The target was the Transcobalamin-like C-terminal domain-containing protein from Aerococcus.

Target sequence: MKKGLWKFFLGLLMIAGLGACQQNVKPQEDLTIQVYVDGKLLEDKSLPKEEVIGETLLDVMADHYELETDGHYIQAINGYREDPLAKRWWRYELNQESSDIPLDQVQIERGDQVVWKLDKIS

Starting binder sequence: EKTIYIFDQGDDIKAVIVYDPDSDEYPSVFLIKDKDVDGAKNEEEYRKNAIFKRKISLEIFELLKKNGGYEKQ

Folding the sequences together gives this model.
Amino acid sequence: MKKGLWKFFLGLLMIAGLGACQQNVKPQEDLTIQVYVDGKLLEDKSLPKEEVIGETLLDVMADHYELETDGHYIQAINGYREDPLAKRWWRYELNQESSDIPLDQVQIERGDQVVWKLDKIS
Amino acid sequence: EKTIYIFDQGDDIKAVIVYDPDSDEYPSVFLIKDKDVDGAKNEEEYRKNAIFKRKISLEIFELLKKNGGYEKQ
Repeated sequence: MKKGLWKFFLGLLMIAGLGACQQNVKPQEDLTIQVYVDGKLLEDKSLPKEEVIGETLLDVMADHYELETDGHYIQAINGYREDPLAKRWWRYELNQESSDIPLDQVQIERGDQVVWKLDKIS
Repeated sequence: EKTIYIFDQGDDIKAVIVYDPDSDEYPSVFLIKDKDVDGAKNEEEYRKNAIFKRKISLEIFELLKKNGGYEKQ
């Protein structure tokens, strides 16, 4: 069985509020990964730096998500597949900058922030 | 020698693919607004004007080619 109870312990800190800007003071040492589909946040993970430093982004994504990949780029995350004919593409930002670097060439560094987006390019 | 393929994607956007079949590099796709396609002459200008860019597999390239691509020469 998966570690659902462990995830619930981490979920105790899911509360967001305008008057509590202190909730946004997280250590910038863990890797964060967010996955959006059509503007909706579907996955939000924080991974300890000790588990991910020095790994490629491809390996980290493969360890934590169900992927379809050619070894350099991702075609599907958790069953959400890109559709080039409809201009629906997976893309990612690394530390708030758009990136097209092949995932097997991206080495995870302390505090990296990765945001995946699948939507229609317009 | 690189070849340029252009595909109409609707919504005033073209997909421009740059590919060198004699190279080991994957093709590059650039999504570019119609108004910015005709002014561009080479890969560097397509890359600058792109609202989205990525390397793609040959399978994706062939899929796009089958669905209305034409070679710019």

All structures and binding outcomes here were computed, not measured.

## Mutant 1: K33Y

We looked at target binding for K33Y, and the prediction was parity with the parent, meaning the best design so far. On the binder's third strand, lysine and tyrosine alike only grazed target S122, so the ring apparently had little to work with. The starting design remained the parent.

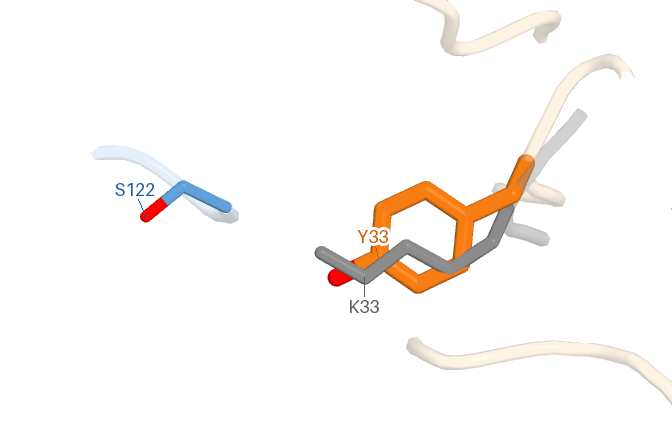
K33Y beside target S122, with the old side chain gray, the new one orange and target residues blue. Dashes in these pictures mark polar contacts in a single prediction; some don't hold up in repeat predictions, and the text doesn't count them.

## Mutant 2: D11K/Y26H

The sequence containing D11K/Y26H was predicted to bind more loosely. Binder loop residue D11 had formed salt bridges with target K87 and K120, whereas a lysine, sharing their charge, found no stable contact. In another loop, Y26 had rested against target H72, which histidine hardly reached. Either loss could have mattered, and neither mutation was kept.

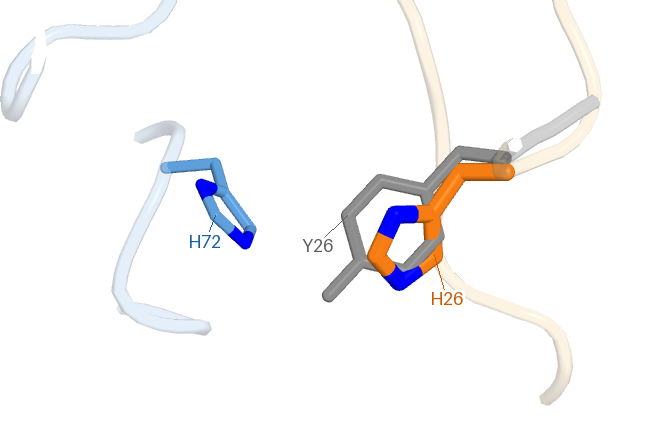
Y26H near target H72.

## Mutant 3: Y26F/F52V

With Y26F/F52V applied, binding was expected to weaken. Phenylalanine at binder position 26 still lay against target H72. On the fourth strand, however, F52 had spanned target W89, R91 and I121, and the smaller valine fell short of W89. The binder's D11 also lost its salt bridge to target K120. New contacts elsewhere apparently did not compensate, and the parent stayed.

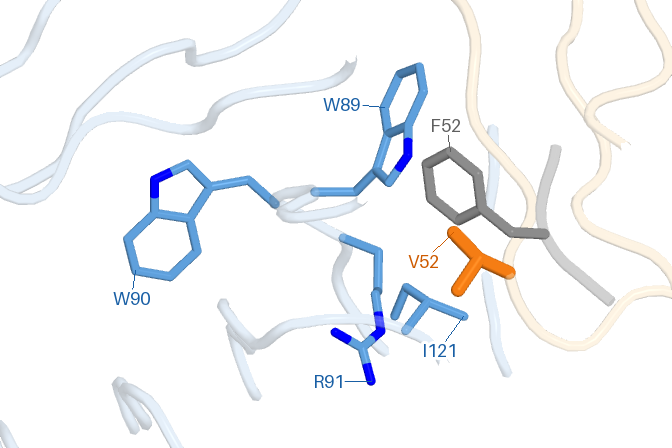
F52V among target W89, R91 and I121.

## Mutant 4: R54M/L63R

Set against the parent, R54M/L63R was predicted to underperform by a wide margin. R54, on the binder's fourth strand, had lain along target Y73 and W89 while pairing with E82. Methionine touched W89 and R91 but offered no charge for E82. On the third helix, arginine largely gave up the nonpolar contact L63 had made with target L85. Both changes were plausible liabilities, and both were dropped.

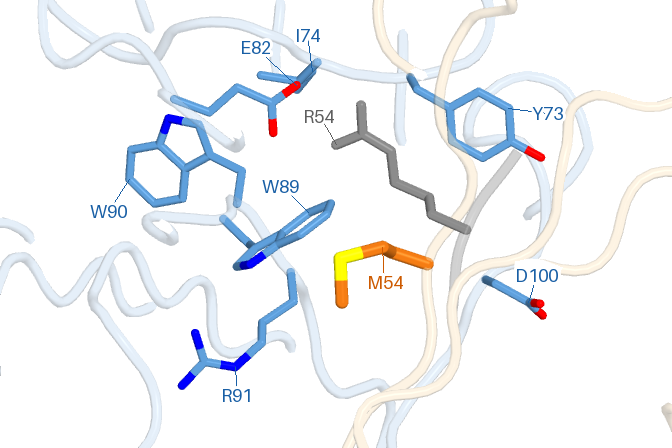
R54M with target Y73, E82, W89 and R91.

## Mutant 5: Q9M/K55Q

Q9M/K55Q appeared beneficial to predicted binding. On the binder's first strand, methionine gave up Q9's hydrogen bond to the backbone of target P84, but added packing against L85 and kept both the packing and the backbone hydrogen bond with K87. Glutamine at 55 leaned on target Y73, as lysine had. The extra nonpolar contact may have helped, though neither mutation was tested alone. This mutant became the parent.

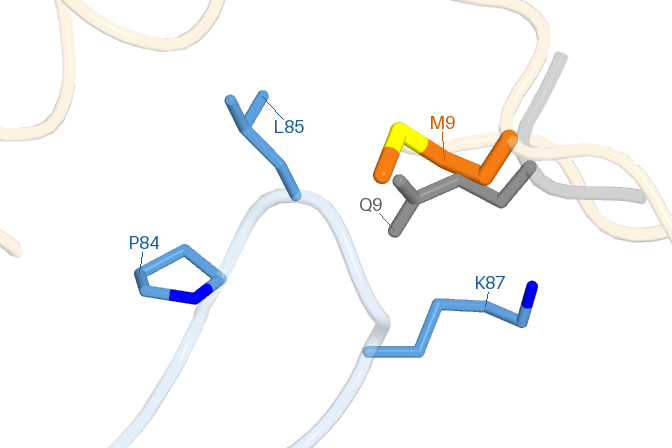
Q9M beside target P84, L85 and K87.

## Mutant 6: I51N

Taken alone, I51N was predicted to bind far less tightly than the parent. The binder's I51, on the fourth strand, had nestled against target I121, while asparagine merely brushed S122. Nearby, binder K53 lost contact with target D100. This single mutation suggested that I121 needed a hydrophobic partner here, and isoleucine was retained.

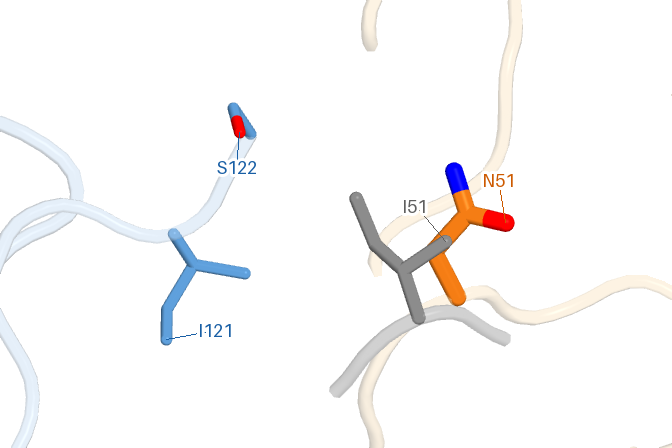
I51N next to target I121 and S122.

## Mutant 7: F52W/L64F

For F52W/L64F, the computed result was a large loss in binding. Tryptophan at binder position 52 touched target R91 as well as W89 and I121. On the third helix, phenylalanine extended L64's contact with target P84 to L85 and W89, although binder I60 lost W89. These mostly richer contacts did not explain the result, and the pair was discarded.

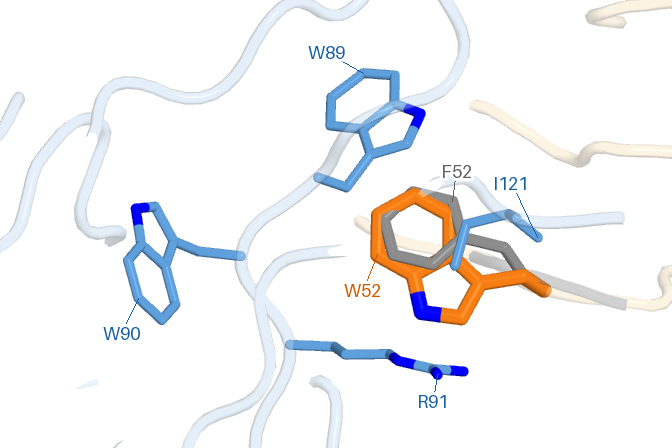
F52W among target W89, R91 and I121.

## Mutant 8: D11R/R54N

The sequence carrying D11R/R54N was predicted to bind much more loosely. It yielded no reliable pose, so its contacts could not be read. In the parent, D11 had paired with target K87 and K120, and R54 with target E82. Reversing one charge and removing the other plausibly undermined those pairings. The parent was unchanged.

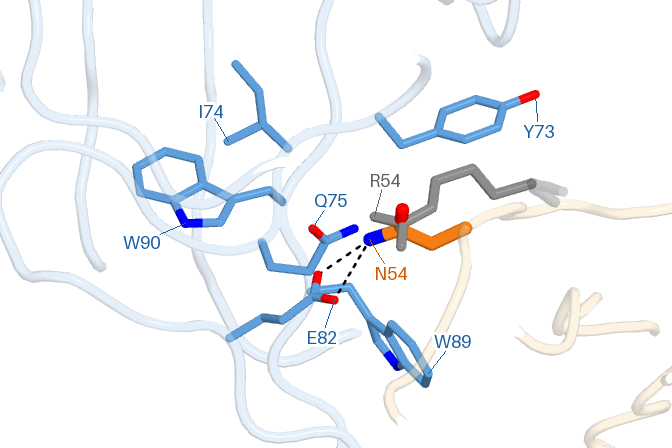
R54N with target Y73, E82 and W89.

## Mutant 9: Y26M

Once Y26M was introduced, binding was expected to strengthen. The binder's loop tyrosine had packed against target H72 and, in this parent, hydrogen-bonded to it. Methionine gave up that bond but lay against both H72 and Y73. A flexible nonpolar chain seemed to fit these rings better, and Y26M was carried forward.

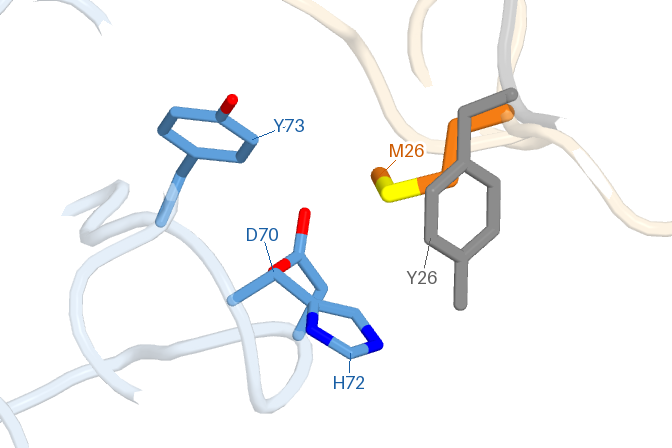
Y26M beside target H72 and Y73.

## Mutant 10: K53P

Compared with the parent, K53P fell far behind in predicted binding. Proline still touched target D100, as lysine had, and added S98. Yet distant contacts disappeared: binder M9 with target L85, D11 with K120, and I13 with K87. Proline lacks a backbone amide hydrogen and fits poorly in strands, so it may have distorted the fourth strand and shifted the binder. Lysine stayed.

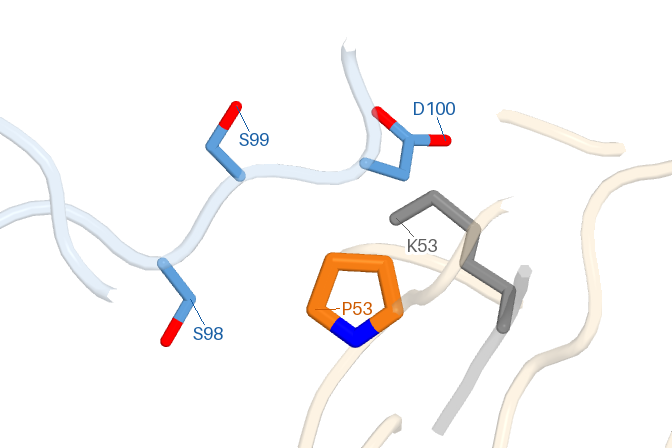
K53P near target S98 and D100.

## Mutant 11: L64Y/K65L

L64Y/K65L appeared to improve binding in the prediction. On the binder's third helix, L64 had reached only target P84, while tyrosine covered P84, L85 and W89, and binder I60 let go of W89. Position 65 had no lasting target contact before or after. Broader ring packing was a tempting explanation, but phenylalanine had made the same contacts in the unfavorable F52W/L64F, and an indirect effect of K65L remained possible. Both mutations entered the parent.

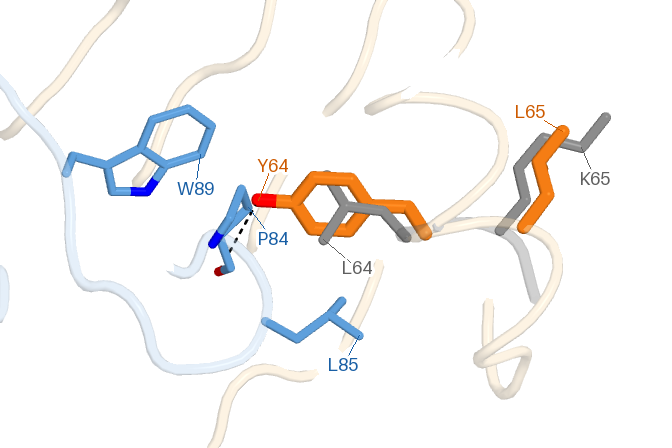
L64Y/K65L with target P84, L85 and W89.

## Mutant 12: F52V/S57A

The F52V/S57A mutant looked likely to bind far less tightly than the parent, and no dependable pose emerged. Binder F52 had covered target W89, R91 and I121, whereas loop residue S57 had only skimmed target D70. That made the loss of the phenyl ring the likelier cause, although it was not isolated. Neither mutation was retained.

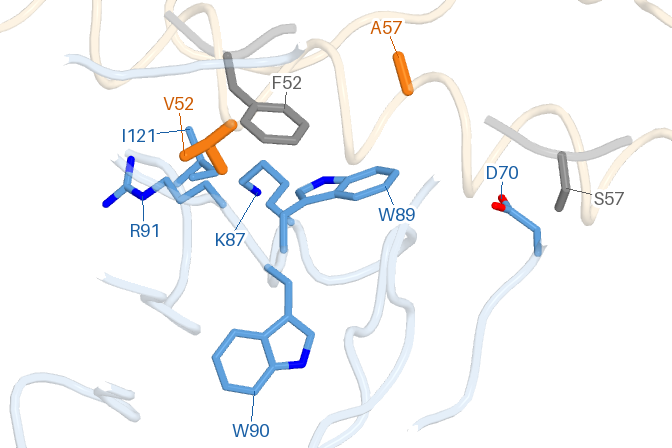
F52V/S57A laid onto the earlier design's pose, with target D70, W89, R91 and I121.

## Mutant 13: S57Y/I60W

Turning to S57Y/I60W, the computed result was a loss in binding. Tyrosine at binder position 57 settled against target D70 and Q75. On the third helix, tryptophan went beyond I60's contact with target P84 to reach Q75, R81, E82 and W89, hydrogen-bonding to E82. Meanwhile, binder M9 lost its backbone bond to target K87, D11 its packing on K87, and Y64 its contact with W89. The added bulk may have displaced more useful interactions, and the parent stood.

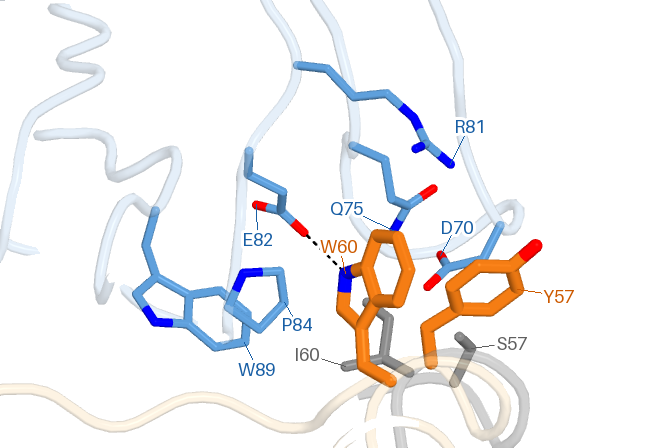
S57Y/I60W against target D70, Q75, E82, P84 and W89.

## Mutant 14: Y64H

The sequence with Y64H was predicted to bind about as tightly as the parent. Histidine on the binder's third helix kept target L85 and W89 but lost P84. A smaller ring therefore seemed sufficient, with the P84 contact dispensable at this position. With no clear gain, tyrosine was kept.

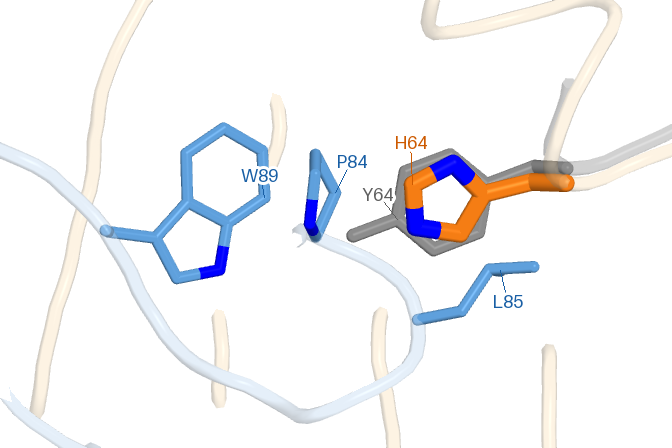
Y64H beside target P84, L85 and W89.

## Mutant 15: L31I/I56Q

With L31I/I56Q in place, binding was expected to weaken sharply. L31, on the binder's third strand, had fitted against target K87 and I121, but the differently branched isoleucine only grazed W89. Loop residue I56 had rested on target W89, while polar glutamine found no steady partner. Binder Q55 also lost its packing and hydrogen bond with target Y73. Both shape and hydrophobicity may have mattered, and the pair was dropped.

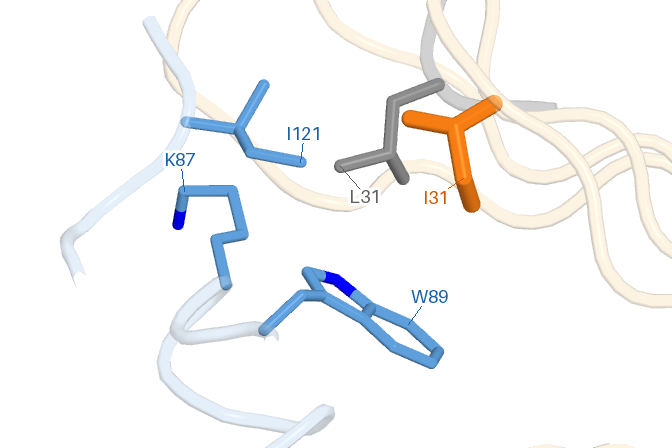
L31I near target K87, W89 and I121.

## Mutant 16: F52K/R54K

Next to the parent, F52K/R54K was predicted to perform far worse. Lysine at binder position 52 lost target W89 and brought a positive charge close to R91. Lysine at 54 preserved the salt bridge to target E82 and the contact with W89, but lost Y73. Binder I56 and Y64 also came away from W89. Repulsion and poorer coverage of that tryptophan were plausible causes, and the parent was retained.

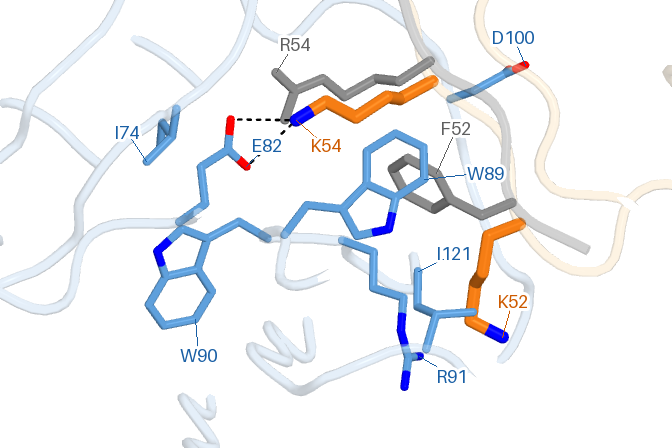
F52K/R54K among target E82, W89, R91 and I121.

## Mutant 17: K53F/N67R

K53F/N67R appeared inconsequential for predicted binding. Phenylalanine at binder position 53 still packed against target D100, without the salt bridge lysine made in this parent. On the third helix, arginine touched target L85 as asparagine had, while binder Y64 lost W89. The salt bridge seemed expendable, unless the mutations offset each other. The parent stayed.

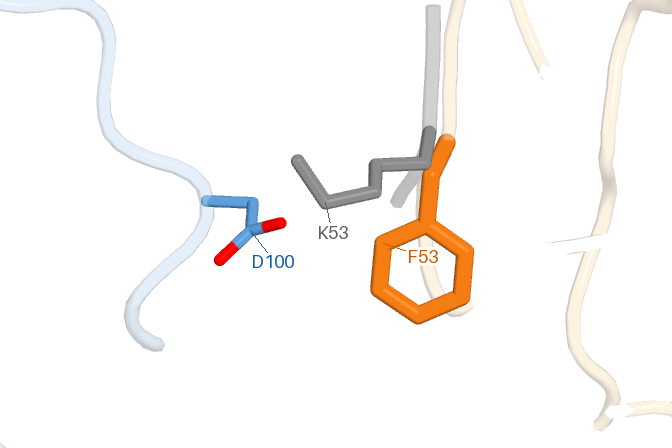
K53F next to target D100.

## Mutant 18: G10W/Y64R

The G10W/Y64R mutant was expected to bind far less tightly than the parent, and it gave no trustworthy pose. G10, on the binder's first strand, had sat just at the edge of target K87, where tryptophan may not have fitted. Arginine replaced the ring that had covered target P84, L85 and W89 with a charged chain. Either could have been responsible, and neither was kept.

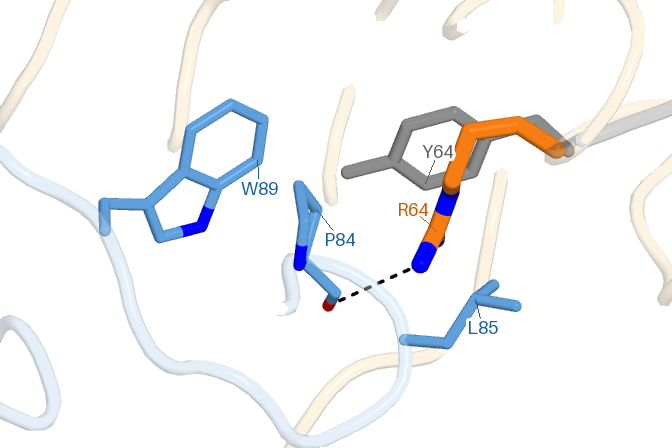
Y64R with target P84, L85 and W89.

## What the predictions favored

The best design was mutant 11, which carried Q9M/Y26M/K55Q/L64Y/K65L. It had a confidently modelled interface and far better predicted binding than the start.

Final binder sequence: EKTIYIFDMGDDIKAVIVYDPDSDEMPSVFLIKDKDVDGAKNEEEYRKNAIFKRQISLEIFELYLKNGGYEKQ

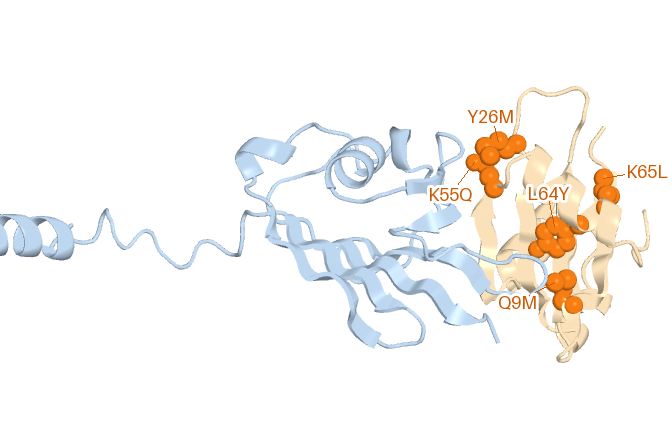
The final complex, with the target pale blue, the binder pale orange and side chains differing from the start as orange spheres.

The predictions favored nonpolar cover over target W89 and I121, supplied by binder V29, L31, I51, F52 and I56. Single mutations gave the clearest support to a hydrophobic residue at 51 and to a flexible methionine at 26, against target H72 and Y73. Around target P84 and L85, the favored binder offered M9, I60, L63 and a ring at 64, where tyrosine and histidine did about equally well.

The predictions also favored complementary charges: binder D11 facing target K87 and K120, and binder R54 pairing with target E82 while lying along Y73 and W89. Every mutant that replaced D11, F52 or R54 fared worse, though each carried a second mutation.

Binder positions 33, 53 and 67 seemed more tolerant, apart from proline at 53. The other things to avoid, by these predictions, were a polar residue at 51 and, less certainly, positive charge at 11 or 52, polarity at 56, and added bulk at 10, 57 and 60. Extra contacts alone did not guarantee better predicted binding.